Shaping a minibinder against a STAS/SEC14 domain protein

The target is a STAS/SEC14 domain-containing protein from Sphingomonadaceae, possibly one domain of it: MISVSYEEESGIVCTIASGLASVEEFEAYMPRAVELMQRSRARHGRSLHLVDAADNPVQARDTFDHITEVSSPAMEDEDRCAVIVHSTLARMQINRMGDSFVRRFFADREEARTWLLDEAQAEVGQ

The starting design is a 66-residue minibinder: PSKAEIRQAKKELKEARRIWFEAYLERIMATDVSPEERERLAAEASRQKEAYLAYKEELKELLAQQ

Computed backbone of the complex, before any changes:
């Protein structure tokens, strides 16, 4: 299961990834996720994306390959992604995506959120 | 291959990826379209993915010549 919401007060895009996902589930998630990332970018100069993957297992190869192919073009270099992850294996899988944007891993949601808000204040293009 | 050739190939790959992603989004966002339009969108997304993968393979081969 993968779903997305938007925290209006902060302009943070919030994704919850729980359990195995199919390519079809990911495709259903993407249009709204892209829209919300654009809204976050309009507000902050970069998208702020919090991904709660605490209950996310190692994904099937076809799903991971699909996510890897589309995640990089969906993001811009200035964007920031905080990933909440507890599983070493899931963290290793996500880390292999090799993206150009800044991604950082956390065990704690409040630390992740604080980091994103601090990054929102950094000047774009430095 | 020169550094300028590699830089140009990377730029072309990035542009091909952007074009493919736009076709991907158009396909997955299409609702209530005719079966013919759905097939057209799927074919276009597939064509752009193939073009992107071809540029990716070209860059890979170019880098292997270093």
């Amino acid at each position: 299961m993968i779903s997305v919401s938007y925290e209006e007060e902060s302009g943070i895009v919030c994704t919850i990834a729980s359990g195995l996902a199919s390519v079809e589930e990911f495709e259903a998630y993407m249009p709204r996720a892209v829209e919300l990332m654009q809204r976050s970018r309009a507000r902050h100069g970069r998208s702020l994306h919090l991904v709660d993957a605490a209950d996310n297992p190692v994904q099937a190869r076809d799903t991971f390959d699909h996510i890897t192919e589309v995640s990089s073009p969906a993001m811009e270099d200035e964007d920031r992604c905080a990933v909440i992850v507890h599983s070493t294996l899931a963290r290793m899988q996500i880390n292999r995506m090799g993206d150009s944007f800044v991604r950082r891993f956390f065990a704690d949601r409040e630390e992740a959120r604080t980091w994103l808000l601090d990054e929102a204040q950094a000047e774009v293009g430095q | 291959p020169s550094k300028a050739e590699i830089r140009q190939a990377k730029k072309e790959l990035k542009e091909a990826r952007r074009i493919w992603f736009e076709a991907y989004l158009e396909r997955i966002m299409a609702t209530d379209v005719s079966p013919e339009e759905r097939e057209r969108l799927a074919a276009e997304a597939s064509r752009q993915k193939e073009a992107y993968l071809a540029y990716k393979e070209e860059l890979k081969e170019l880098l292997a010549q270093q």

The binder lays its first helix across a largely helical patch of the target. Its W20, F21, Y24, L25, I28 and M29 cover a surface that includes target M30, P31, V34, V70, P73 and A74. Binder R17 and Y24 hydrogen-bond to target S72 and H66, while binder R27 and, from the second helix, K49 form salt bridges with target E27 and E69. Every structure and every effect on binding here comes from a computer model, and none is measured.

The best design at any point is the current lead, beginning with this one. All replacements are in the binder.

1. The first variant combines F21I, Y24W and R27Q. Binder F21 rests on target M30, V34, P73 and A74, Y24 meets H66 and V70, and R27 pairs with E27. Would these replacements be expected to raise or lower binding? Lower it greatly, most likely. The model cannot place the variant reliably on the target. A ring is removed, another is enlarged and a charge is lost, so no single replacement can be blamed.

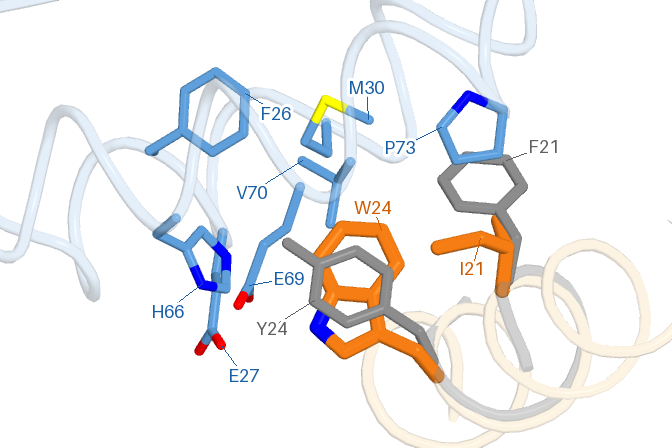
F21I and Y24W overlaid on the earlier pose near target M30, H66, V70 and P73, with old side chains gray, new ones orange and target residues blue. Throughout, dashed lines are the polar contacts of just the one model drawn; the text follows the consensus of the predictions, so the two can differ.

2. Next come R17K, W20F and Y24F. Binder R17 touches target S72 and P73, W20 lies against E69 and V70, and Y24 hydrogen-bonds to H66. If these were the only differences from the current lead, would predicted binding stay the same? No, it would fall sharply, and no dependable bound structure emerges. Each replacement is conservative, but phenylalanine lacks the hydroxyl that tyrosine can offer H66. That is one possible cause, which this combination cannot separate from the others.

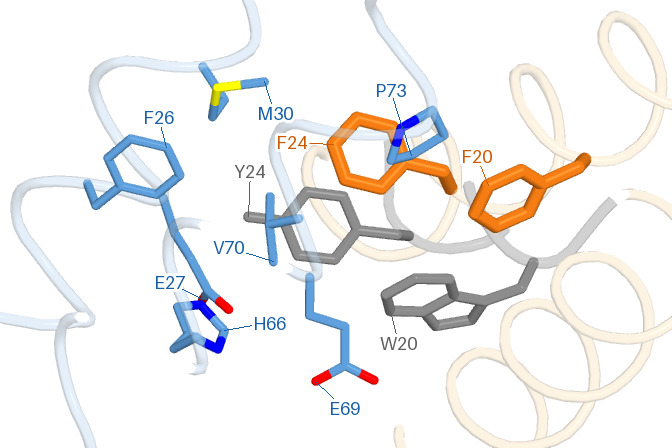
Y24F and W20F, with target residues including H66, E69, V70 and P73.

3. Now W20F stands alone, shrinking the ring that lies against target E69 and V70. Is predicted binding better afterward, or not? Better, yes, and this variant becomes the current lead. F20 packs against target P73, as does binder Y52. Binder R17 trades its hydrogen bond with S72 for one with S100 and a salt bridge to D77. Aromatic faces pack well against proline, and the smaller ring may let the binder settle more closely around P73.

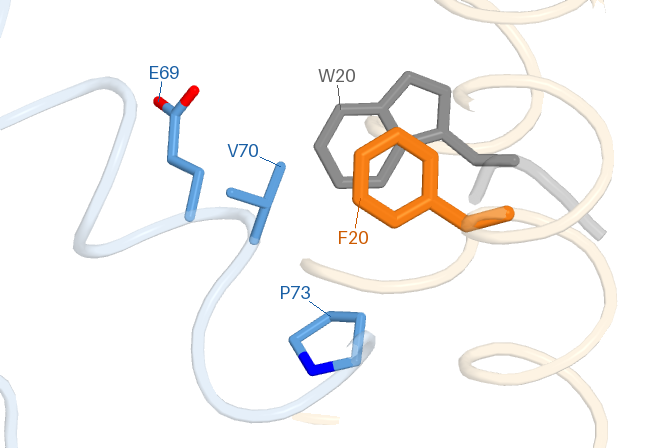
W20F beside target E69, V70 and P73.

4. R17K replaces the arginine that now reaches target P73, D77 and S100. Does it favor or disfavor binding in the model? It does neither, so the current lead stays. K17 keeps P73 and hydrogen-bonds to S72 in place of the links to D77 and S100. These polar contacts seem interchangeable, perhaps because water competes for them.

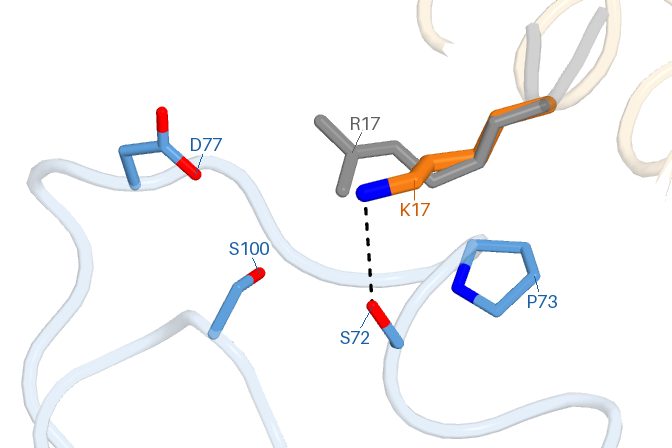
R17K with target S72, P73, D77 and S100.

5. F21L, on its own, replaces the ring that spans target M30, V34, P73 and A74. Should we expect it to raise or lower binding? Lower it, most likely, so F21 stays. Of those partners, L21 keeps only A74, although binder L25 picks up target P31. Leucine is still hydrophobic but smaller, and with these neighbors it probably leaves part of the patch uncovered.

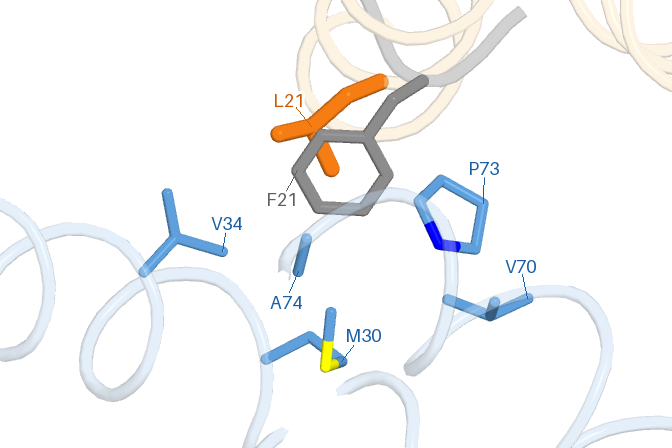
F21L with target M30, V34, V70, P73 and A74.

6. This variant carries Y24F, L25I and Y52F. Binder Y24 packs against target M30, H66 and V70 and hydrogen-bonds to H66, while L25 touches V34 and Y52 touches P73. Would predicted binding remain the same? No, it would drop a long way. The binder sits differently, and none of the new residues holds a lasting contact with the target. Y24F has now appeared in two large losses, which casts suspicion on the missing hydroxyl, though other replacements accompany it both times.

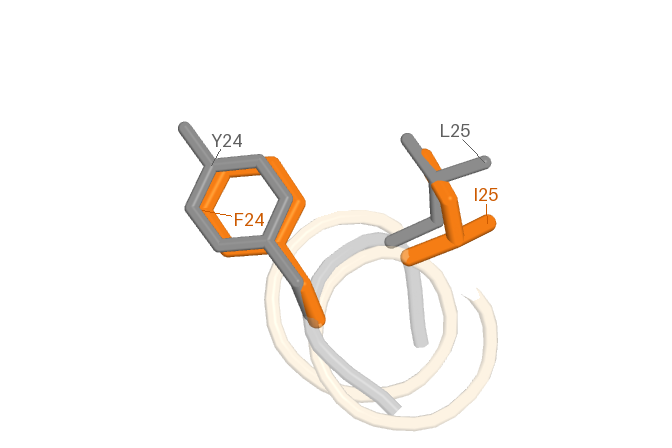
Y24F and L25I, with the old binder overlaid on the new pose and no target residue near enough to draw.

7. Here R17K is joined by L25N and I28V. Binder R17 reaches target P73, D77 and S100, L25 touches V34, and I28 lies on E27 and P31. Is modelled binding better, or not? Not better; it is about unchanged, and the current lead stays. Yet the binder adopts another pose, in which all three new residues lack stable target contacts. The contacts do not explain the tie, and it is poor evidence that the original pose could do without L25 or I28.

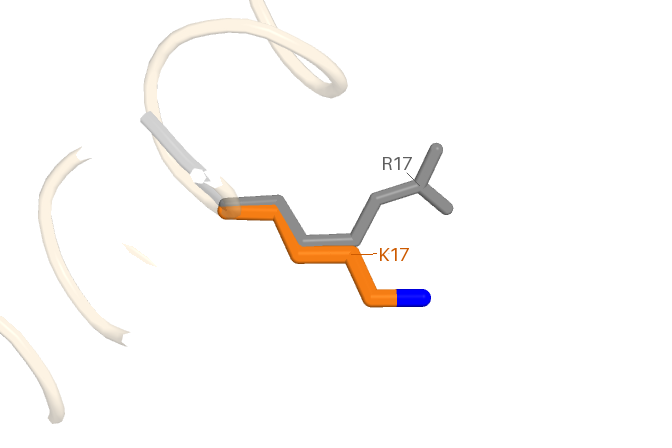
R17K, with the old binder overlaid on the new pose and no target residue within drawing range.

8. K10R changes a first-helix lysine that has no regular partner on the target. Does it favor or disfavor predicted binding? Neither, and K10 is retained. Arginine finds no partner either, as one might expect when the same positive charge stays outside the interface.

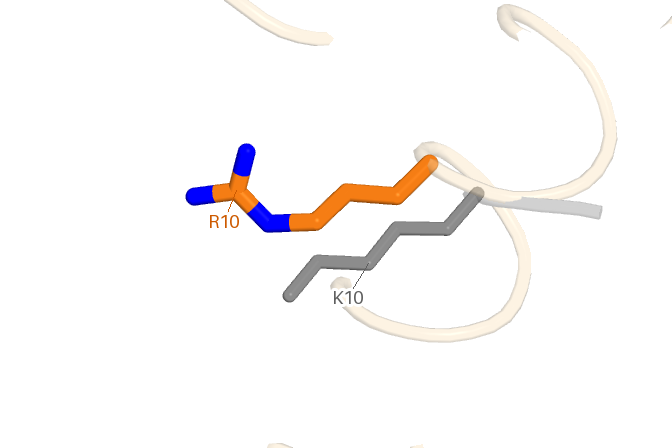
K10R, with no target residue close enough to be drawn.

9. F21Y adds a hydroxyl to the ring that sits among target M30, V34, P73 and A74. Would that be expected to raise or lower binding? Lower it a great deal, most likely, and the model finds no trustworthy pose. The patch is nonpolar, so a hydroxyl there may be crowded, or stripped of water without gaining a hydrogen-bond partner.

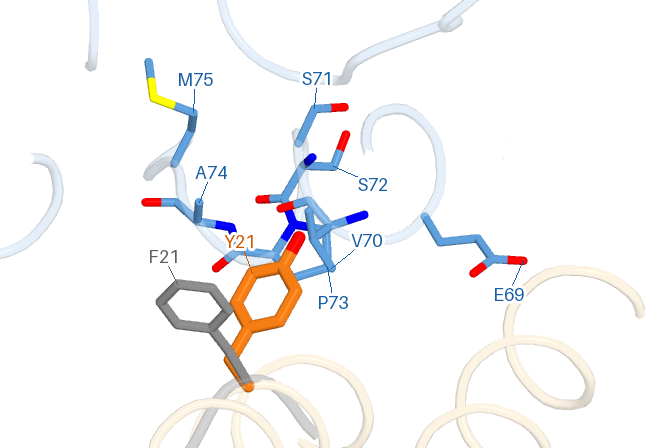
F21Y overlaid on the earlier pose, beside target E69 through M75.

10. F20I exchanges the ring on target P73 for a branched aliphatic side chain. With only this difference, would computed binding stay the same? No, it would decrease steeply. The pose shifts, and I20 has no persistent contact with the target. Both tryptophan and phenylalanine reach the target from this position, which suggests that it needs the length and flat face of a ring as well as hydrophobicity.

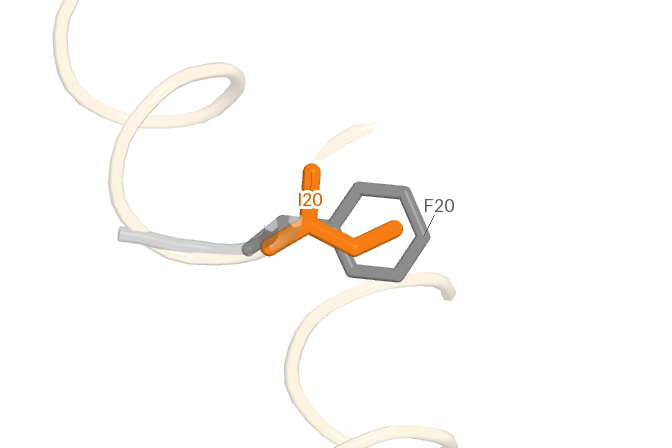
F20I, with the old binder overlaid on the new pose and no target residue near enough to show.

11. Y24V replaces the tyrosine that packs against target M30, H66 and V70 and hydrogen-bonds to H66. Is predicted binding better, or not? It is much worse, and the complex can no longer be modelled with confidence. Valine is probably too short to bridge those residues, and its side chain cannot hydrogen-bond. This single replacement shows that position 24 matters, without separating the value of the ring from that of the hydroxyl.

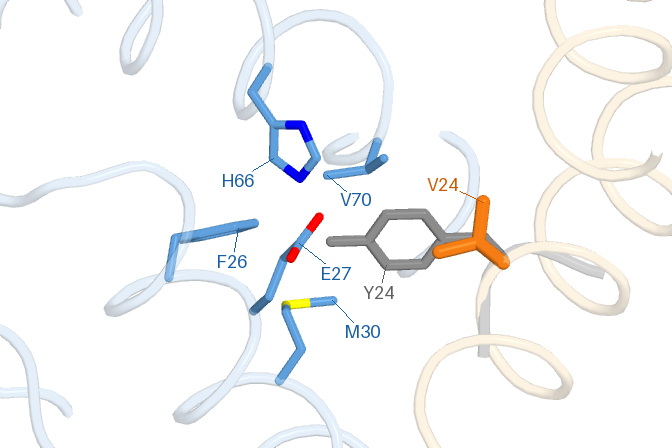
Y24V overlaid on the earlier pose, with target F26, E27, M30, H66 and V70.

12. R17G removes the side chain that contacts target P73, D77 and S100. Does this favor or disfavor binding in the prediction? It favors binding, and the variant becomes the current lead. G17 only grazes P73, but binder K14 gains a salt bridge to target E76, and Y24 now packs against and hydrogen-bonds to target E27. Glycine usually costs a helix some stability. Here, clearing away a long side chain, which both arginine and lysine carry, may let the rest of the helix fit better.

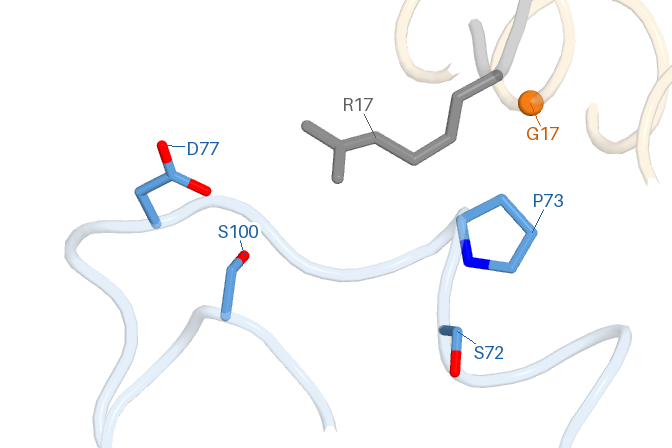
R17G with target S72, P73, D77 and S100.

13. The next variant combines G17K, A51V and E57D. Binder G17 just brushes target P73, while A51 and E57, in the second helix, make no consistent target contact. Should these raise or lower predicted binding? Lower it greatly, most likely. K17 touches P73 and hydrogen-bonds to S72, and V51 and D57 stay off the target. Binder K14 loses its bridge to E76, F20 its packing against V70, and Y24 its hydrogen bond to E27. Restored bulk at 17 could contribute, but valine and aspartate also suit helices less well than the residues they replace, so the cause remains open.

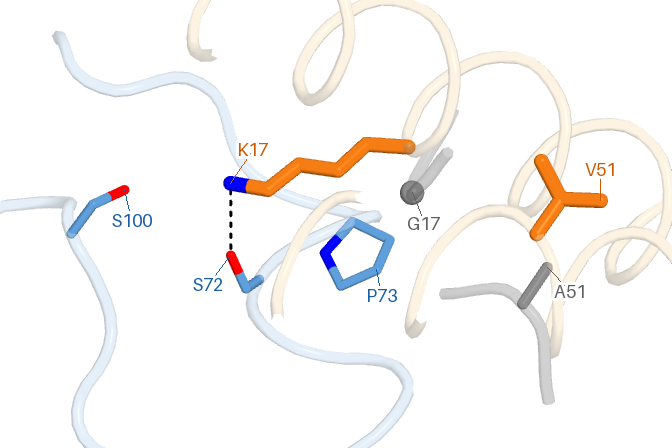
G17K and A51V, with target S72, P73 and S100.

14. Q48R puts a positive charge at a second-helix position with no lasting target contact. Would predicted binding remain the same? Yes, about the same, and Q48 stays. R48 does not engage the target either. Although the site has several acidic residues, an added charge seems to offer little when it pairs with none of them.

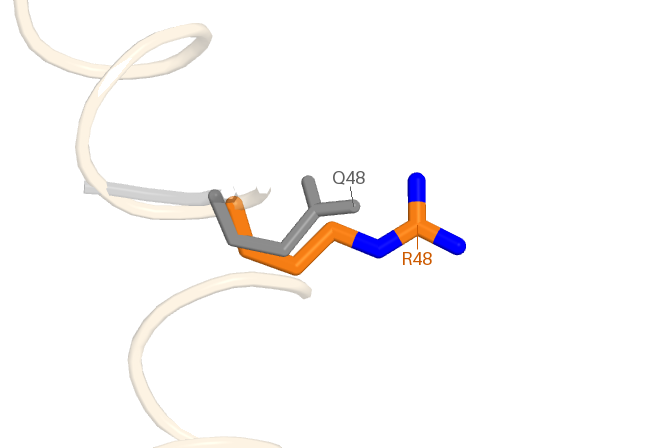
Q48R, with no target residue near enough to appear.

15. L53Y enlarges a second-helix residue that leans on target E69 in the current lead. Is modelled binding better, or not? Not better; it is essentially unchanged, so L53 stays. Y53 packs against the same E69, while binder Y24 loses its contacts with target E27. The larger ring finds no new partner, which suggests a position that tolerates extra bulk without profiting from it.

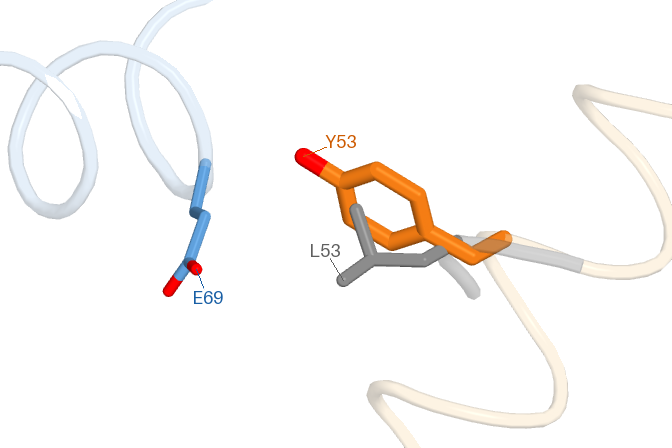
L53Y beside target E69.

16. Now F20W, F21L and T31D arrive together. Binder F20 lies on target V70 and P73, F21 spans M30, V34, V70, P73 and A74, and T31 sits in a loop with no stable target contact. Does the combination favor or disfavor predicted binding? It favors binding, and all three replacements enter the current lead. W20 packs against V70 and hydrogen-bonds to the backbone of E69, using a ring NH that phenylalanine lacks. L21 covers P73 and A74, and D31 stays off the target. Binder Y24 gains packing against M30 while losing its hydrogen bond to E27, and L25 gains M30 and P31.

Earlier, with R17 present, phenylalanine outperformed both tryptophan at 20 and leucine at 21. Perhaps the larger and smaller side chains now complement each other, with Y24 and L25 covering ground that F21 gives up. The contributions of the three replacements, and of G17, cannot be separated.

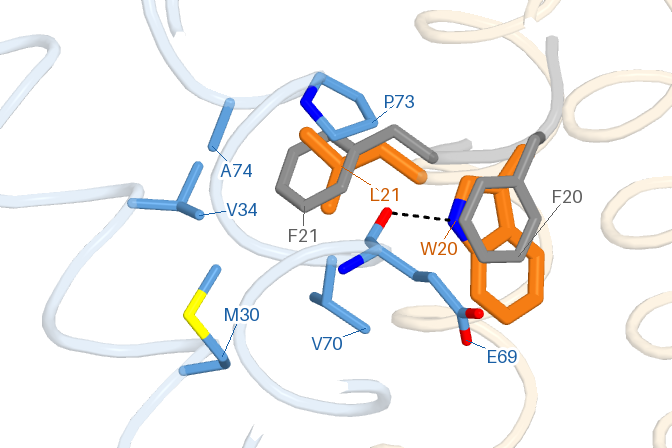
F21L and F20W with target M30, V34, E69, V70, P73 and A74.

17. K49A shortens the second-helix lysine that forms a salt bridge with target E69. Would it be expected to raise or lower binding? Lower it, most likely, so K49 stays. A49 no longer holds any contact with the target. Alanine suits a helix well, so the lost charge pair is the likeliest explanation.

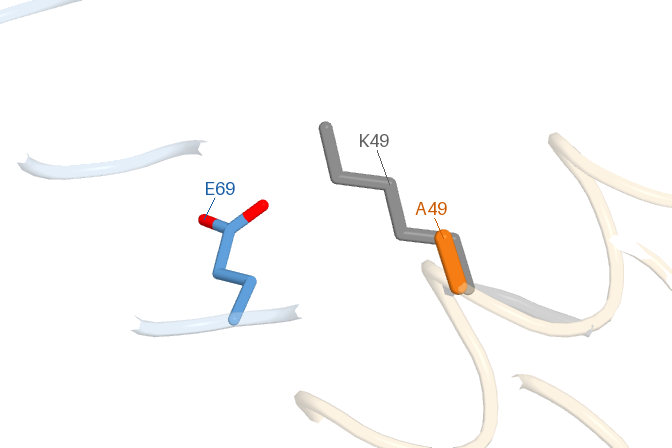
K49A beside target E69.

The best design overall is the variant from step 16: PSKAEIRQAKKELKEAGRIWLEAYLERIMADDVSPEERERLAAEASRQKEAYLAYKEELKELLAQQ

It differs from the start by R17G, F21L and T31D, position 20 having returned to tryptophan. Its predicted binding is far better than that of the starting design, and its interface is modelled with confidence.

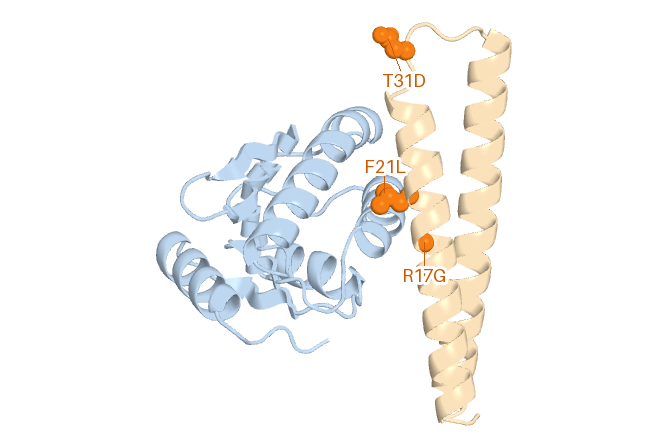
The whole final complex, with the target pale blue, the binder pale orange and the side chains that differ from the start as orange spheres.

For this target, the predictions favor a helix that covers the nonpolar surface of M30, P31, V34, V70, P73 and A74, with binder positions 20, 21 and 24 at its center. Position 20 needs an aromatic ring. Position 21 needs a nonpolar side chain matched to its neighbors: phenylalanine serves beside F20, and leucine serves in the design with G17 and W20. Position 24 favors tyrosine, packed against target M30 and V70 and hydrogen-bonded to H66. Binder L25, I28 and M29 extend the cover around target P31, though none is tested alone.

At the edges, the predictions favor glycine over a long basic residue at 17, and a lysine at 49 to pair with target E69. Binder K14 and R27 also pair with target D77 and E27 in the final model, with their individual worth unknown. They advise against isoleucine at 20, tyrosine at 21, valine at 24 and alanine at 49, and they show no reward for arginine at 10 or 48, where it finds no partner on the target.